User: The target is a bacterial STAS/SEC14 domain-containing protein.

Target sequence: MLEILDSRDDVIAIKMSHKITGADLETTMDCLVEALAKHEIIHVFVETEAIDGIEISALPSHMARAMPLFGKLDRFGRVAVVADQAWVRLESRLESALLPNISYRAYTPEEREQALAWACGISP

Starting binder: GFLIPKKIKKLLSYYAKAAVYYAMIKRGKNKVYRKAAEKLLKKLEKELEEEEDEDVRKFYKAMIEMVKKFLN

Here is the predicted structure of the unmutated complex.
Amino acid sequence: MLEILDSRDDVIAIKMSHKITGADLETTMDCLVEALAKHEIIHVFVETEAIDGIEISALPSHMARAMPLFGKLDRFGRVAVVADQAWVRLESRLESALLPNISYRAYTPEEREQALAWACGISP
Amino acid sequence: GFLIPKKIKKLLSYYAKAAVYYAMIKRGKNKVYRKAAEKLLKKLEKELEEEEDEDVRKFYKAMIEMVKKFLN
């Protein structure tokens, strides 16, 4: 399930929960592409909750669409991940340590409001 | 079908590594990260040979194709 959250024009804020469909992944990429067309730098807030499935048939095309963005990391400023599942937080920290130029933070659900405020540039 | 959590973790970890290697190669860190990507490619090819689930095989094939593309 995907929920688009209210935030700022230059902030992509989403929540993903339970089973992630191909339509969820397409909507996410559409939001990112649209924001990148309007802003030189965008910021990301992603909340995940109880992820227990991803539609495998949608992953090949999604990954192909998403891969070029990793060549444009200078277009990304702050990235906040809020995850209830420890394996999500751990995986995102390990991979982000190798990506210079991105301000990356992983949060617990209790820290959600802090994470959103930071992603929006409202608090340090 | 939907992937179970254990396979999700493994396959997403491979994608995350590929994405990091691509990002670093695009930033000019070619020597180290091209070697890392070549090692990942060999691992993906080996695991594809052992995989019987057609949807998971498509995932492996897509990743192999992407890694080959950014290495060339």

Expert: All structures here are computed, as is every verdict on whether a mutation strengthens, weakens or preserves binding, and none is measured.

User: What does G1L/P5K/K9F do in the first round?

Expert: Predicted affinity falls. The binder's N-terminal loop loses its backbone hydrogen bonds, from position 1 to target Ile56 and from Leu3 to target Ile54. In helix 1, Lys5 gives up proline's contact with target Asp52, while Phe9 meets target Trp87 as lysine did. Binder Tyr15 also loosens its hold on target Met63 and Met67. The lost backbone pairing is a plausible cause, though no single mutation can be blamed.

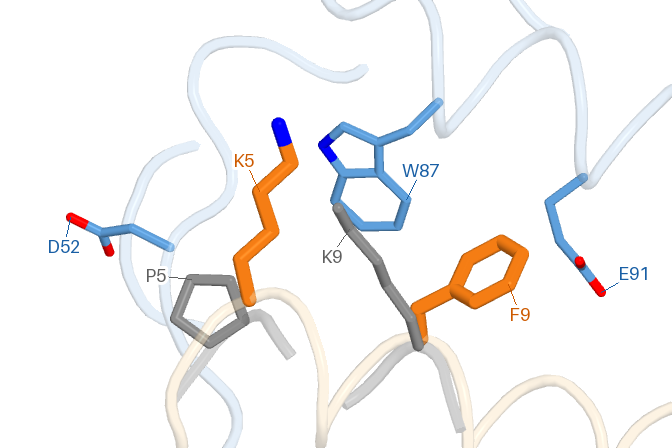
K9F and P5K near target Asp52, Trp87 and Glu91, with old side chains gray, new ones orange and target residues blue. Here and below, any dashes link polar atoms that lie close in one sampled model; a bond that most other predictions lack is treated as absent in the text.

User: What about V56L, in helix 3?

Expert: Predicted binding is essentially unchanged. Valine and the longer leucine both only graze target Ile56, and binder Phe59 loses its contact with that residue. The starting design remains the incumbent.

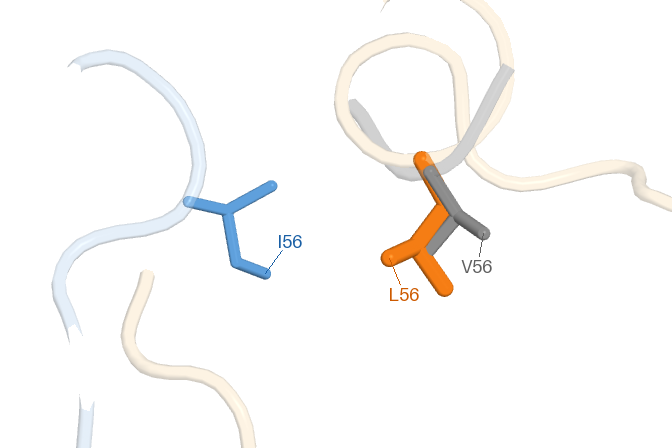
V56L beside target Ile56.

User: How does G1W/I8R/S13H fare?

Expert: It is expected to reduce affinity. Trp1 keeps the backbone bond to target Ile56 and adds packing there, and His13 hydrogen-bonds to target Glu91, which serine only brushed. But Arg8 abandons isoleucine's contacts with target Gly53 and Ile54, and binder Tyr15 and Ala19 no longer rest against target Met67. These losses may outweigh the gains.

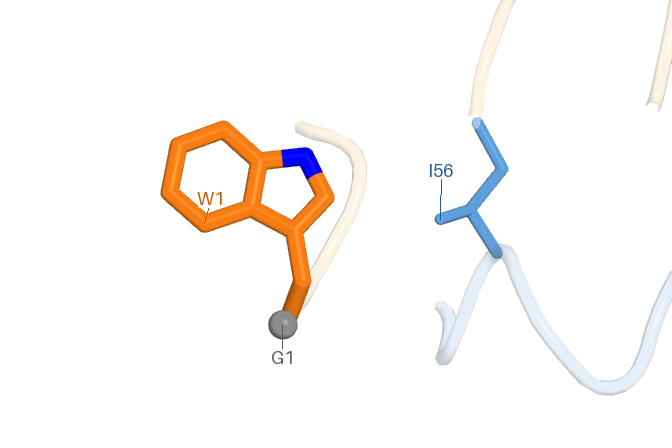
G1W beside target Ile56.

User: And K9I/A23Y/M24V, all in helix 1?

Expert: Predicted binding is reduced. Ile9 retains the contact with target Trp87. Ala23 sat against target Phe70 and Leu73, whereas tyrosine touches only Phe70, and Val24 loses methionine's light touch on target Leu98. Binder Ala16 and Tyr22 also part from target Glu95 and Phe70, respectively. A bulky ring at position 23 may keep the helix from seating closely.

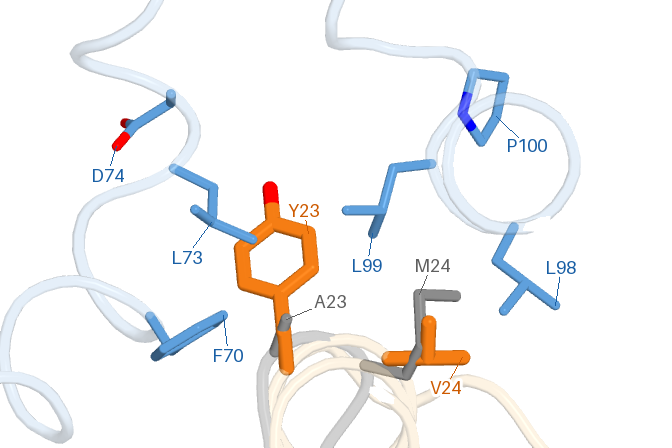
A23Y and M24V near target Phe70, Leu73, Leu98 and Leu99.

User: What happens with Y22Q/K26H/F59M?

Expert: Predicted affinity drops. In helix 1, Gln22 keeps tyrosine's contact with target Met67 but loses Phe70, and His26 just reaches target Gly71. In helix 3, Met59 trades target Ile56 for Pro60 while retaining Leu59 and Met63. Removing an aromatic ring from beside target Phe70 could be the cost, but this round cannot separate the mutations.

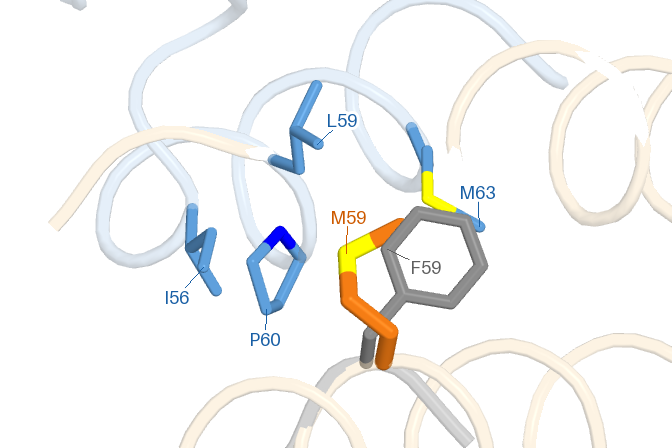
F59M among target Ile56, Leu59, Pro60 and Met63.

User: What does Y15W do alone?

Expert: It leaves predicted binding about the same. Tyr15, in helix 1, lies against target Met63, Met67 and Phe70 and hydrogen-bonds to the backbone of both methionines. Tryptophan makes neither bond and settles against Met63 and Ala66. Those bonds therefore look dispensable, at least with another large aromatic present. The incumbent keeps tyrosine.

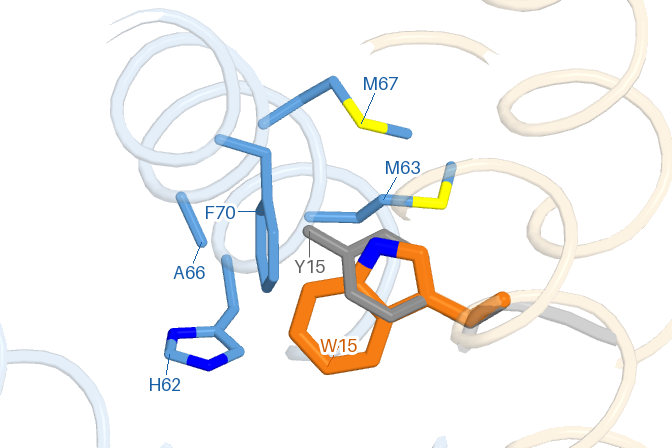
Y15W near target Met63, Ala66, Met67 and Phe70.

User: And F59V?

Expert: Predicted affinity rises sharply, and this design becomes the incumbent. Phenylalanine touched target Ile56, Leu59 and Met63, while valine nestles against Leu59, Pro60 and Met63. Binder Arg27 also picks up target Pro100. A compact hydrophobic side chain may let helix 3 fit this nonpolar patch better. Methionine reached the same target residues in a design that fared worse, so the contacts alone don't explain the gain.

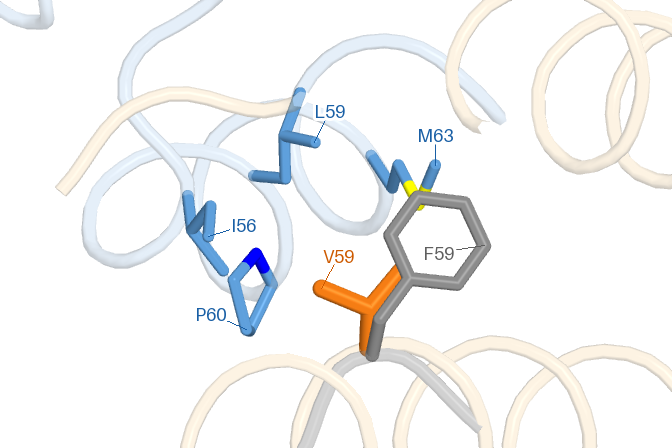
F59V among target Ile56, Leu59, Pro60 and Met63.

User: With Val59 in place, what does K9Q do?

Expert: Predicted binding holds steady. Glutamine lies against target Trp87 as lysine did, suggesting that this contact needs no positive charge. Binder Arg27 shifts from target Pro100 to Asn101. Lys9 stays.

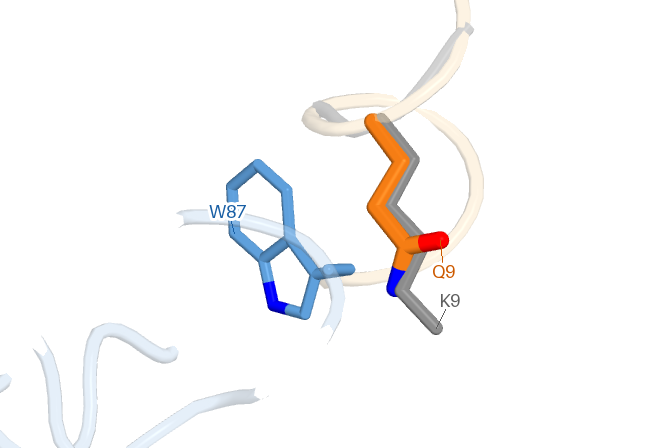
K9Q beside target Trp87.

User: How about L12F/A16V/M24T?

Expert: This combination is expected to reduce affinity. Along helix 1, Phe12 keeps leucine's contact with target Trp87 and adds Glu91, and Val16 meets target Glu95 as alanine did. Thr24 loses methionine's contact with target Pro100 and only skims Leu98 and Leu99. That loss may matter, as may placing more hydrophobic bulk beside the target's glutamates.

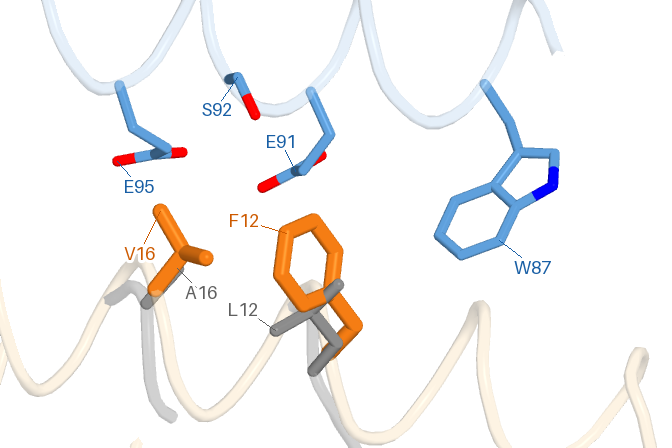
L12F and A16V near target Trp87, Glu91, Ser92 and Glu95.

User: What comes of I8V/K26L/R27I?

Expert: Predicted affinity falls. In the incumbent, Ile8 spans target Gly53, Ile54 and Trp87, but the shorter valine reaches only Ile54. Leu26 stays as marginal to target Gly71 as lysine was, and Ile27 loses arginine's contact with target Pro100. Helix 1 thus sheds contacts near both ends, and either loss could contribute.

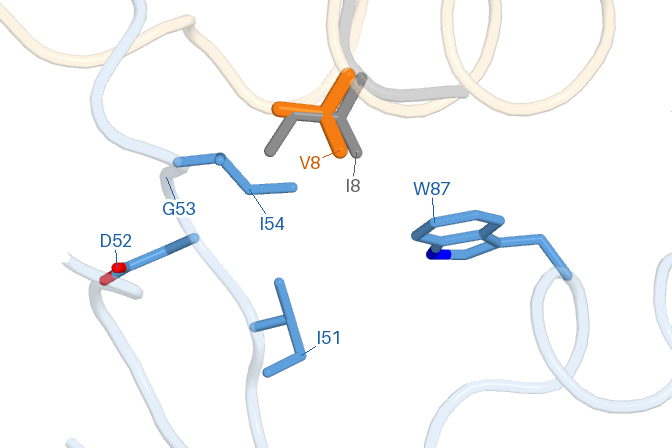
I8V near target Gly53, Ile54 and Trp87.

User: And I8L by itself?

Expert: There is no appreciable change in predicted binding, so Ile8 stays. Leucine lets go of target Gly53 but still bridges Ile54 and Trp87. Spanning those hydrophobic side chains, which neither valine nor arginine managed, may be what counts here.

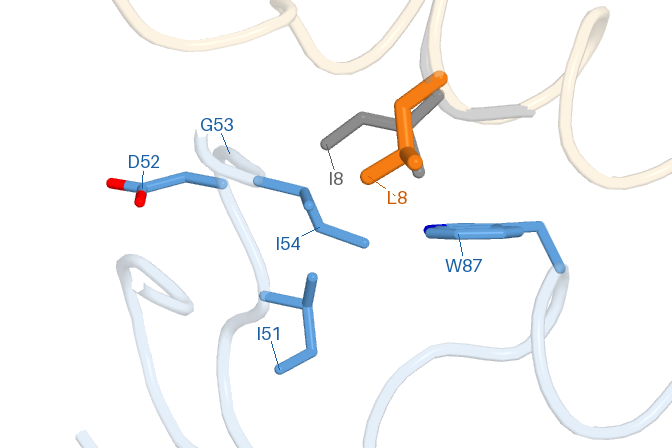
I8L near target Gly53, Ile54 and Trp87.

User: What does S13V/Y15H/K17L do?

Expert: Predicted binding is greatly reduced. His15 loses tyrosine's hydrogen bonds and packing with target Met63 and Met67, touching Phe70 instead. Val13, like serine, hardly meets target Glu91, and position 17 swaps a glancing contact with target Glu95 for one with Leu98. Binder Ala19 and Arg27 also lose target Met67 and Pro100, respectively, although the binder's own Phe70 gains Met67. The smaller, more polar histidine probably covers the methionines poorly, but it is not tested alone.

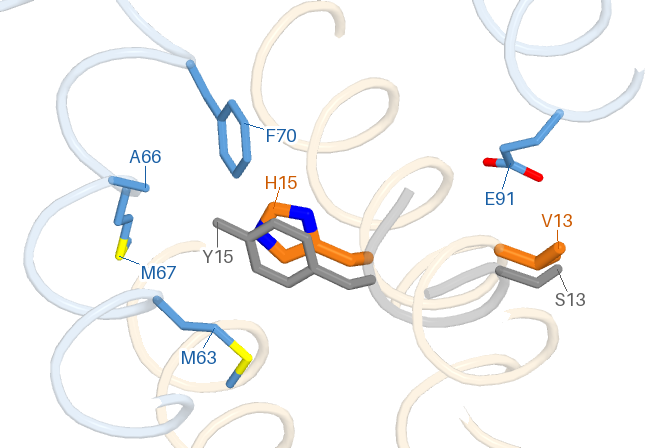
Y15H and S13V near target Met63, Met67, Phe70 and Glu91.

User: And L11I/Y15F/V20S?

Expert: These mutations are expected to enhance affinity, and together they pass into the new incumbent. Position 11 has no lasting target contact before or after. Phe15 cannot form tyrosine's hydrogen bonds, but its nonpolar ring covers target Met63, Met67 and Phe70. Val20 rested on target Leu98 and Leu99, whereas serine keeps Leu98 and hydrogen-bonds to its backbone. Binder Ala16 loses target Glu95. Both the ring and the new bond seem well matched to their surroundings, though neither can take sole credit.

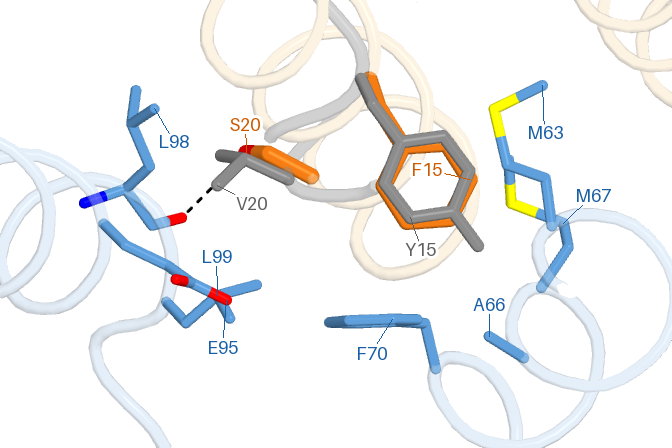
Y15F and V20S near target Met63, Met67, Phe70, Leu98 and Leu99.

User: From there, what about G1Y/S20T/D55G?

Expert: Predicted affinity declines. Tyr1 preserves the backbone bond to target Ile56 and adds packing. Thr20 touches target Leu98 and Leu99, but hydrogen-bonds to Glu95 instead of the Leu98 backbone. In helix 3, Gly55 keeps little of aspartate's contact with target Ile56. Contacts appear elsewhere, including binder Val59 with target Ile56, so the penalty may lie in the redirected bond or in glycine destabilizing the helix.

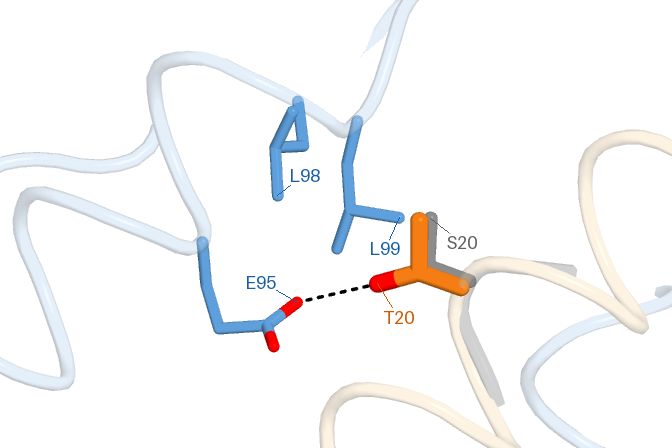
S20T near target Glu95, Leu98 and Leu99.

User: How does K9Q do in this incumbent?

Expert: Again, predicted binding is unchanged. Either side chain rests against target Trp87, presumably through its methylene groups, and Lys9 is retained.

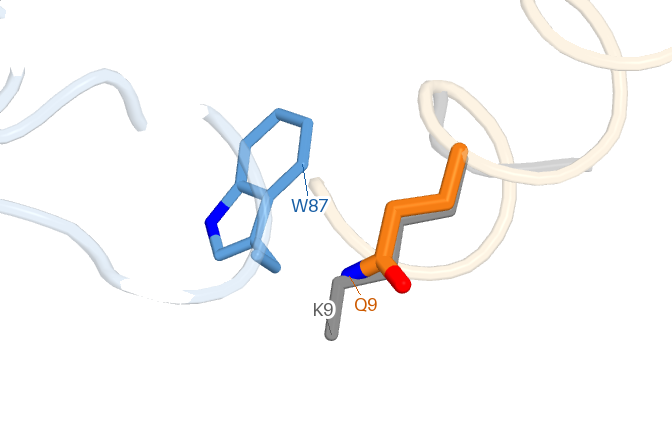
K9Q next to target Trp87.

User: What about P5Q/F15Y/A23S?

Expert: Predicted binding is reduced. Gln5 leaves target Asp52 for Trp87. Tyr15 regains its hydrogen bonds to the backbone of target Met63 and Met67, yet binder Ala19 loses Met67. Ser23 only skirts target Phe70, where alanine sat snugly. The restored bonds do not rescue the combination, and a polar group may be ill suited to position 23.

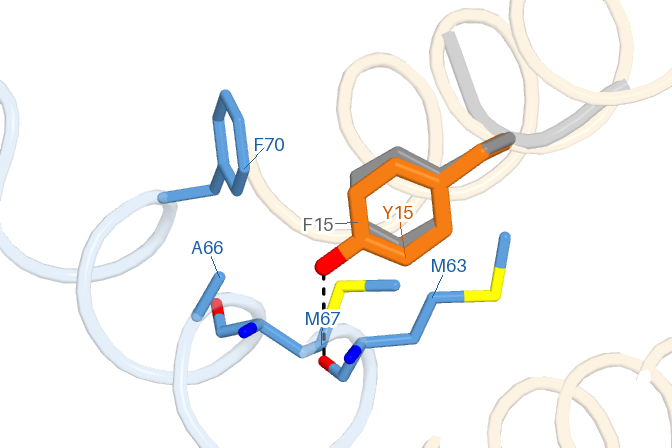
F15Y near target Met63, Ala66, Met67 and Phe70.

User: Which design comes out best overall?

Expert: The one carrying L11I/Y15F/V20S/F59V. Its predicted affinity is far above the starting design's, and its interface is modelled with confidence.

Final binder: GFLIPKKIKKILSYFAKAASYYAMIKRGKNKVYRKAAEKLLKKLEKELEEEEDEDVRKVYKAMIEMVKKFLN

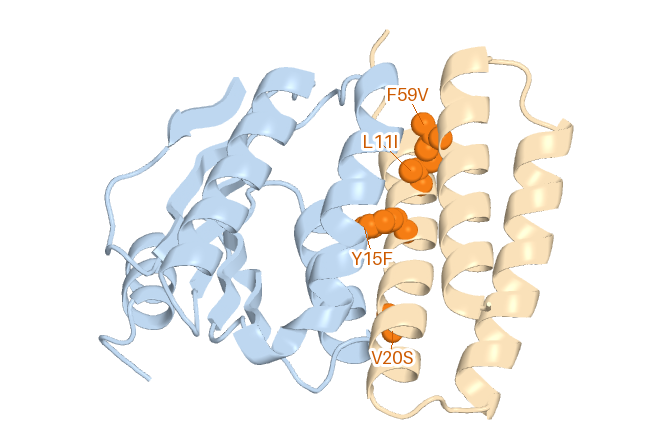
The final complex, with the target pale blue, the binder pale orange and side chains that differ from the start as orange spheres.

User: So what does this target want from a binder?

Expert: The predictions favor close hydrophobic coverage of the target's helical surface from Leu59 to Phe70. The clearest preference is for compact valine over phenylalanine at binder position 59, facing target Leu59, Pro60 and Met63, with binder Ala62 and Met66 alongside. Position 15 suits a large aromatic over target Met63 and Met67, with no apparent need for a hydroxyl. Binder Ala19, Tyr22 and Ala23 complete the cover around target Phe70.

Around that core, the best design pairs the backbone of binder Gly1 and Leu3 with target Ile56 and Ile54, and uses Ser20 to bond to the target's Leu98 backbone. Position 8 accepts isoleucine or leucine between target Ile54 and Trp87. Position 9 tolerates lysine or glutamine, and position 56 valine or leucine.

The predictions disfavor designs that break the N-terminal pairing, put histidine at 15, shorten or charge position 8, or replace Pro5, Tyr22, Ala23 or Met24. These warnings all come from combined mutations, so they are less certain than the preference for Val59.